Shaping a nanobody against mouse heart fatty acid-binding protein

This site on mouse heart fatty acid-binding protein posed a mixed chemical problem. Exposed hydrophobic side chains on its helices and a nearby loop lay beside threonines, aspartates and basic residues. A binder had to cover the greasy surface while leaving the polar groups with partners or access to water.

The target sequence was: ADAFVGTWKLVDSKNFDDYMKSLGVGFATRQVASMTKPTTIIEKNGDTITIKTQSTFKNTEINFQLGIEFDEVTADDRKVKSLVTLDGGKLIHVQKWNGQETTLTRELVDGKLILTLTHGSVVSTRTYEKEA

The starting binder, a nanobody, was: EVQLVESGGGLVQPGGSLTLSCAASGSIFELYFMAWYRQAPGKKRELVAGITPTSNKLYMDSVKGRFTISRDNAKNSVYLQMNSLRAEDTAVYYCAAIRKRGRSPVYWGQGTLVTVSS

Numbering is sequential along each chain and follows no antibody scheme. Each round made substitutions in the template, meaning the best design so far, within the binding loops CDR1, CDR2 and CDR3. Every structure, gain, loss and neutral effect described here was computed rather than measured.

Round 1 introduced T54G, K100L, R101S and G102I, and with these adopted the binder was predicted to bind more loosely. In CDR3, L100 kept the lysine's packing on target F57 and its backbone hydrogen bond to target K58, while I102 added packing on target D77. Elsewhere, binder L58 left target M35 and binder I98 left target F57, losses that may have outweighed the gains.

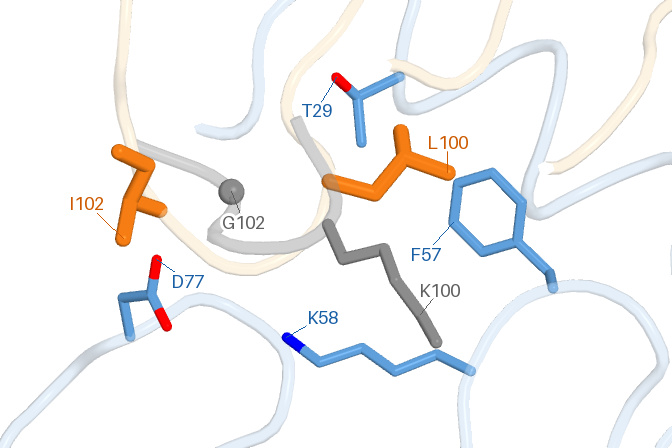
K100L and G102I near target F57, K58 and D77, with old side chains gray, new ones orange and target residues blue. These views use one predicted model apiece and draw its polar contacts as dashes; a bond that most other predictions lack is treated as absent in the text.

In round 2, T52N, N56R, Y59V and V106Y were together computed to be binding-neutral. Binder N52 replaced packing on target T56 with a hydrogen bond to its backbone, and binder Y106 reached target G26 as well as A28. Contacts with target M35 and K58 were lost, suggesting an even trade. The template stayed.

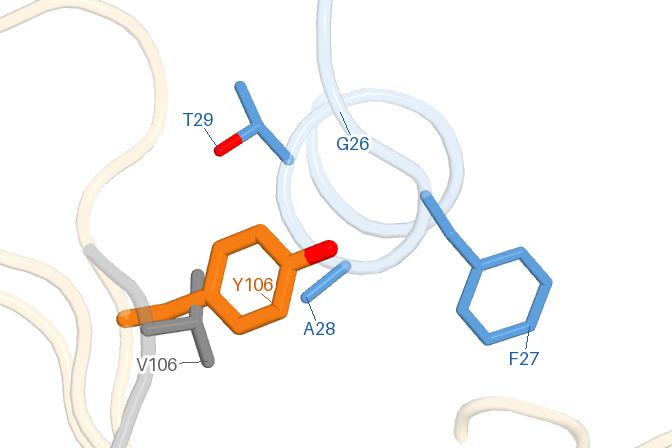
V106Y beside target G26, F27, A28 and T29.

Round 3 tried F33I, L58E and R99T, which made the binder far inferior to the template in predicted binding. Binder F33 had rested on target V32 and F57, and binder L58 on target M35 and T56. Disturbing both hydrophobic contacts may have been costly, but no reliable pose emerged to confirm this.

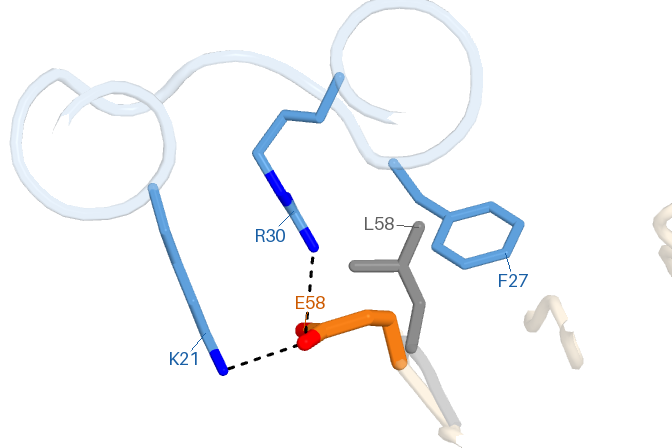
L58E with target K21, F27 and R30, the old binder overlaid on the new pose.

Round 4 assessed T52S, R101S, G102I and R103G, and modelled binding was on par with the template, which was retained. Binder R103 had formed a salt bridge with target D76 and hydrogen bonds to the target backbone at L23, G24 and D76. Glycine lost them all. Its neighbours apparently compensated, with S101 bonding to target D77 and I102 lying against target D76 and R78.

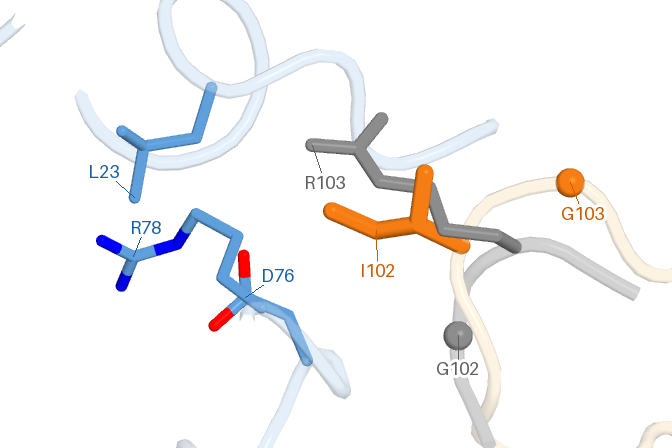
G102I and R103G with target L23, D76 and R78, the old binder overlaid on the new pose.

For round 5, with F33Y, K57S, L58Y and R103H, predicted affinity was severely compromised. Two hydrophobic contact residues became more polar tyrosines, and histidine lacks the reach and dependable charge that arginine had offered target D76. The pose was too uncertain to separate these possible causes.

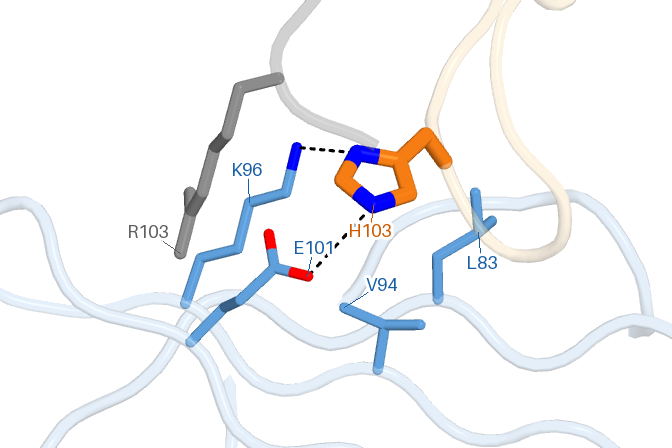
R103H with target L83, V94, K96 and E101, the old binder overlaid on the new pose.

The round 6 variant, F33I, P53S, L58E and R103F, was expected to bind less tightly than the template, though with some doubt. The smaller binder I33 kept target F57 but lost V32. Binder E58 hydrogen-bonded to target T56, and F103 exchanged the arginine's network for packing on target T29, F57, K58 and A75. Binder R101 paired with target D77 but approached target K79, whose like charge may have offset that benefit.

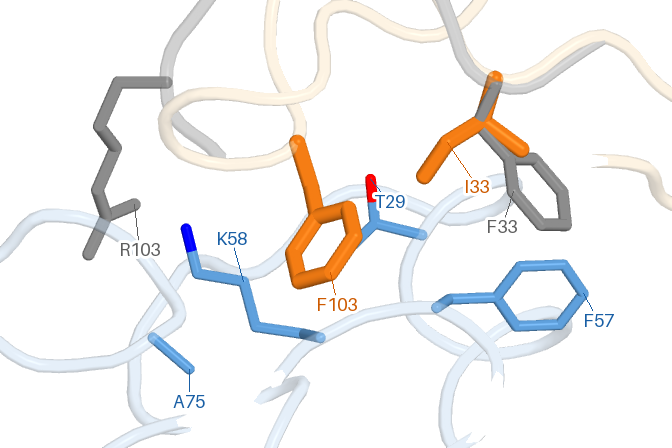
R103F and F33I with target T29, F57, K58 and A75, the old binder overlaid on the new pose.

Once F33I, K57A, G102I and R103Y were made in round 7, the binder was predicted to bind far more loosely. Binder Y103 found no lasting partner, and I102 packed only on target G24, so little seemed to replace the arginine's bonds. The binder's framework residue R45 also came off target F27.

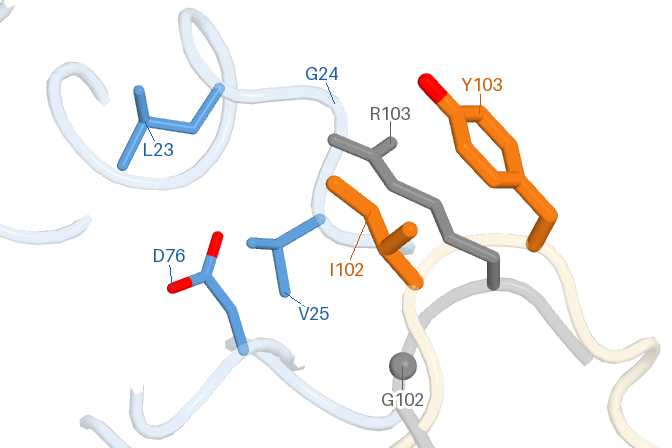
G102I and R103Y with target L23, G24, V25 and D76, the old binder overlaid on the new pose.

In round 8, L31G, F33I, S55G and K100L hindered computed binding. Binder position 33 again lost target V32, and positions 98 and 100 lost target F57, although CDR2 picked that ring up. The glycines touched nothing steadily, but could have made their loops costlier to order.

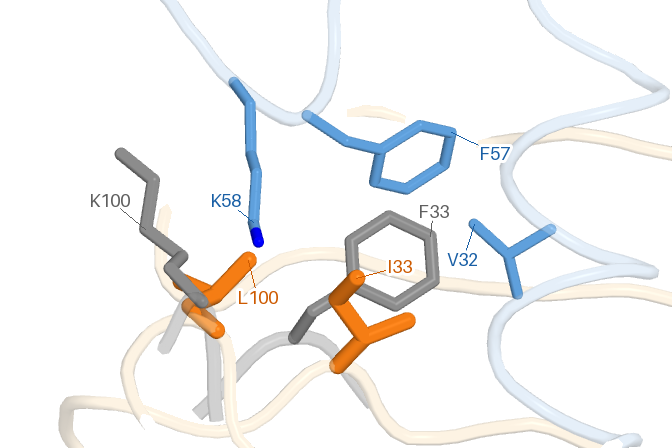
K100L and F33I beside target V32, F57 and K58.

Round 9 combined F33I, I98V, K100L and G102I, leaving predicted binding far inferior to the template's. Binder V98 and L100 shifted from target F57 to T29, while I102 paired its backbone with that of target D76. This new bond apparently could not repay the packing lost on target F57, V32 and F27.

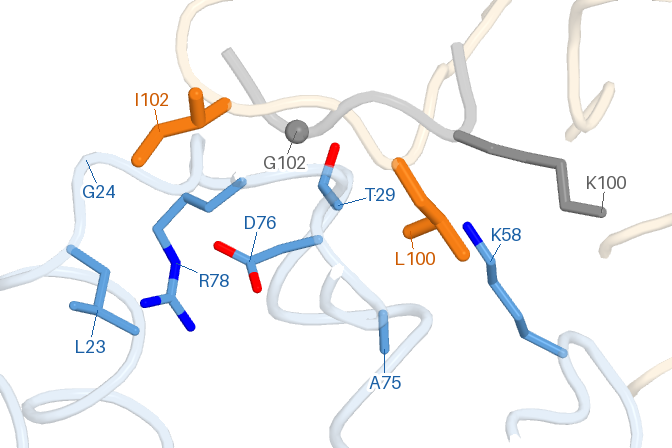
K100L and G102I with target L23, G24, T29, D76 and R78, the old binder overlaid on the new pose.

Round 10 assessed F33I, T52S, K100L and R103F, and modelled binding was slightly stronger, so this variant became the template. Binder F103 lay against target T29, K58 and A75, with a backbone hydrogen bond to T29. Binder I33, S52 and L58 gathered around target F57, and binder N56 bonded to the backbone of target T56. Each substitution had already appeared in a neutral or losing set, so the benefit probably lay in the combination.

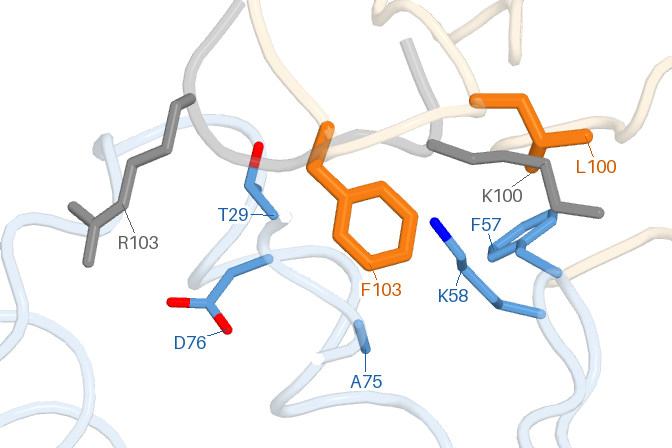
R103F and K100L with target T29, F57, K58 and A75, the old binder overlaid on the new pose.

For round 11, with K57A, L58E, I98V and R99T, predicted affinity was compromised. Binder E58 gained a hydrogen bond to target T56, but V98 moved from target A28 to T29 and V32, and binder Y37 and R45 both released target F27. Poorer framework packing on that helix was a plausible cause.

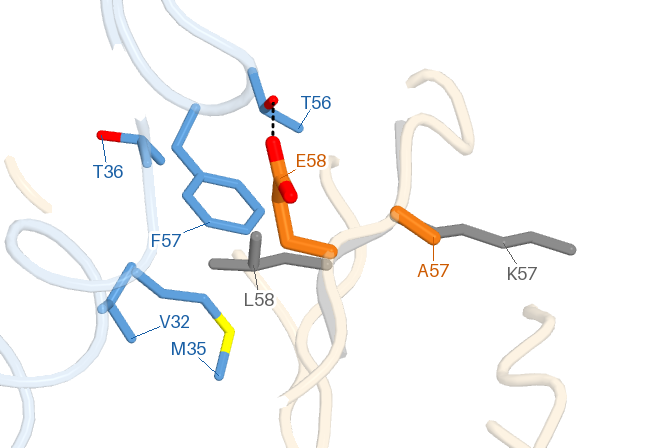
L58E and K57A beside target M35, T56 and F57.

The round 12 variant, L58E, I98V, R99T and G102I, was expected to bind far less tightly than the template. Binder L58 had covered target M35 and F57, and I98 had covered target A28. Without a trustworthy new pose, contacts could not explain the drop.

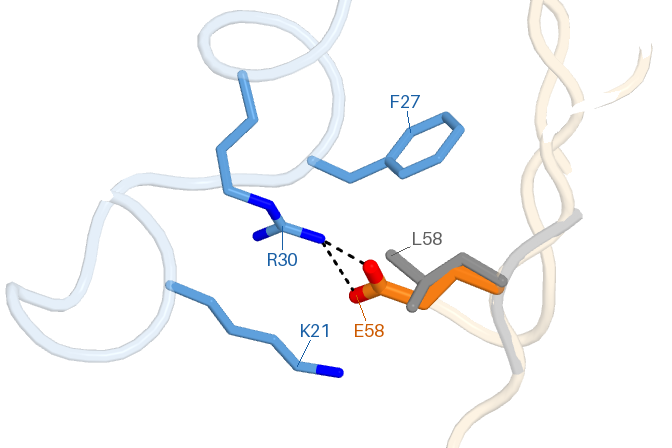
L58E with target K21, F27 and R30, the old binder overlaid on the new pose.

With I28S, L58E and G102I in place for round 13, the binder was predicted to bind far more loosely. The local changes looked favorable, as binder E58 bonded to target T56 and the I102 backbone to target D77. However, binder Y37 left target F27, S52 left target F57, and L47 lost its backbone bond to target Q31. These shifts only partly accounted for so large a decline.

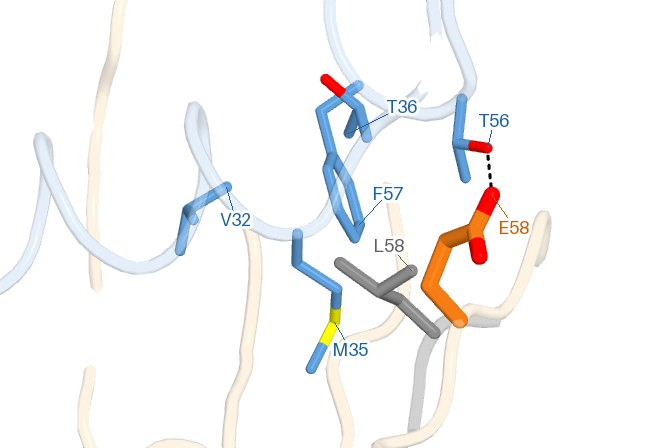
L58E beside target V32, M35, T56 and F57.

In round 14, K57Q, L58M and Y59F hindered computed binding. Binder M58 kept the leucine's contacts and added target V32, while its two neighbours still only grazed the target. The cost may have arisen in CDR3, where I98 lost target A28 and F103 lost its backbone bond to target T29.

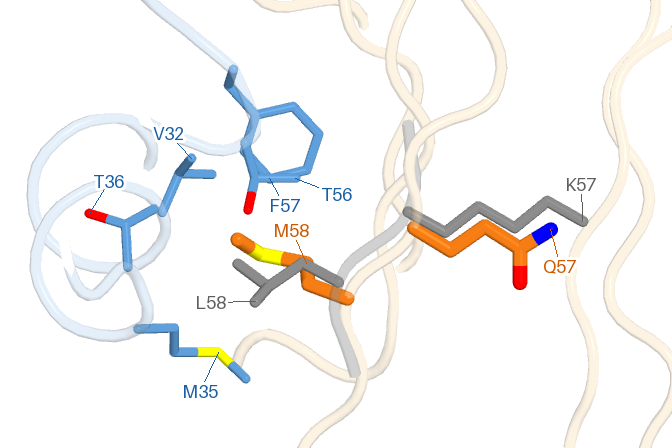
L58M and K57Q beside target V32, M35, T56 and F57.

Round 15 tried K57T, L100W and F103P, which made the binder far inferior in predicted binding. Binder W100 reached target F57, but P103 touched only target D77, giving up the phenylalanine's contacts with target T29, K58 and A75. Proline restricts the backbone and has no amide hydrogen, so it may have distorted CDR3.

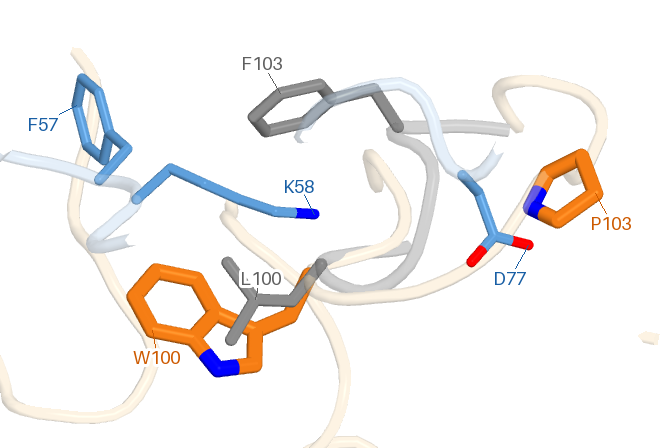
F103P and L100W with target F57, K58 and D77, the old binder overlaid on the new pose.

Round 16 assessed P53G, I98V, R101S and G102I, and modelled binding was slightly stronger, giving a new template. Binder R101 had sat near the like charge of target K79, whereas serine hydrogen-bonded to target D77. Where glycine had merely brushed the surface, binder I102 nestled against target G24, V25, D76 and R78 and paired backbones with D76. Less repulsion and fuller packing probably helped, although R101S and G102I had brought no net gain in rounds 1 and 4.

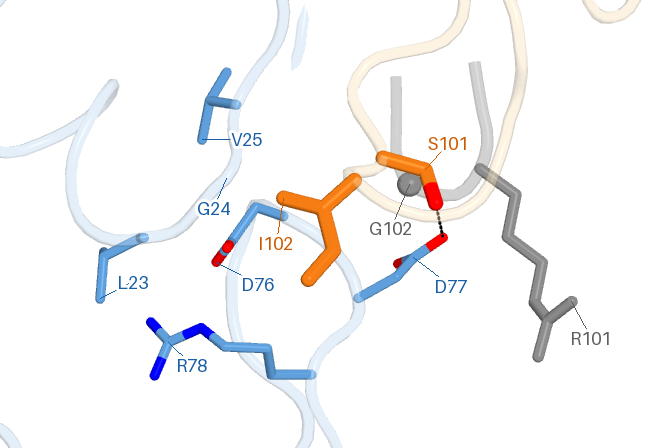
G102I and R101S with target G24, V25, D76, D77 and R78, the old binder overlaid on the new pose.

For round 17, with S55G, L58E and V106T, predicted affinity was improved, and all three were carried forward. Binder E58 kept the leucine's packing on target M35 and F57 and added a hydrogen bond to target T56. Glutamate can do both because its carboxylate sits on a short hydrocarbon stem. Binder T106 stayed on target A28, and G55 made no steady contact. The same glutamate bond had appeared in losing variants, so its value presumably depended on the surrounding loops.

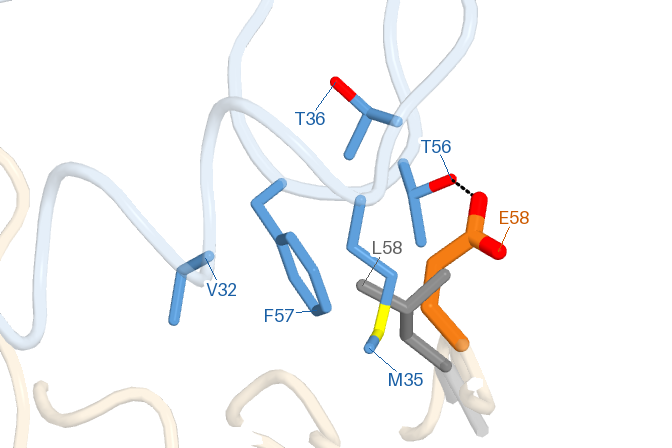
L58E beside target M35, T36, T56 and F57.

The round 18 variant, K57A, E58L and R99G, was expected to bind less tightly than the template, which was kept. Binder L58 preserved the packing but could not hydrogen-bond to target T56. Binder G99 retained its backbone bond to target T29, while L100 slipped off that residue. This supported a role for the glutamate without isolating it.

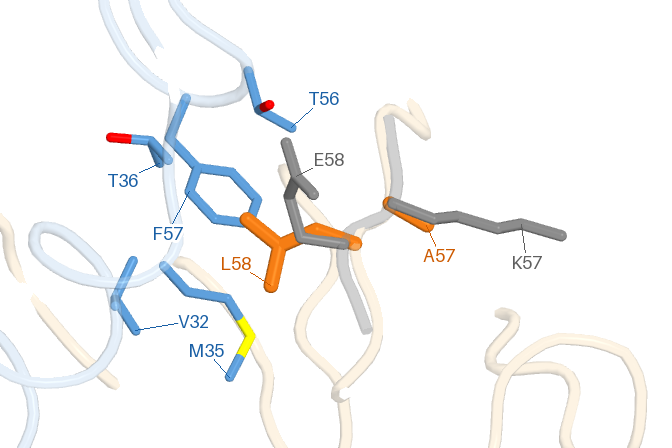
E58L and K57A beside target M35, T56 and F57.

The best design came from round 17 and was predicted to bind far better than the start. It carried F33I, T52S, P53G, S55G, L58E, I98V, K100L, R101S, G102I, R103F and V106T.

Its sequence was: EVQLVESGGGLVQPGGSLTLSCAASGSIFELYIMAWYRQAPGKKRELVAGISGTGNKEYMDSVKGRFTISRDNAKNSVYLQMNSLRAEDTAVYYCAAVRLSIFSPTYWGQGTLVTVSS

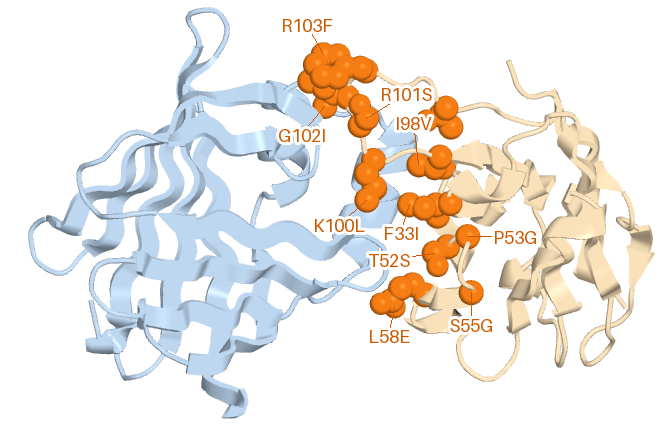
The final complex, with the target pale blue, the binder pale orange and side chains that differ from the start as orange spheres.

The predictions favored a binder that covered the target's helical F27, A28, Q31, V32 and M35 with the large framework side chains Y37, R45, L47 and W108. They favored surrounding target F57 with aliphatic residues at binder positions 33 and 100 and a small serine at 52, while binder N56 and E58 supplied hydrogen bonds to target T56. In CDR3, they favored a compact hydrophobe at 98 against target A28 and T29, a small hydroxyl at 101 and a phenyl ring at 103 against target D77, and a branched hydrophobe at 102 against target G24, V25, D76 and R78.

The predictions disfavored sets that pulled binder R45 off target F27, put proline at binder position 103, or removed the arginine there without replacing its contacts. Sets that altered binder K57 or R99 also consistently fared worse. No substitution was tested alone, so these were preferences among combinations, and binder I33, E58 and I102 were favored only in suitable company.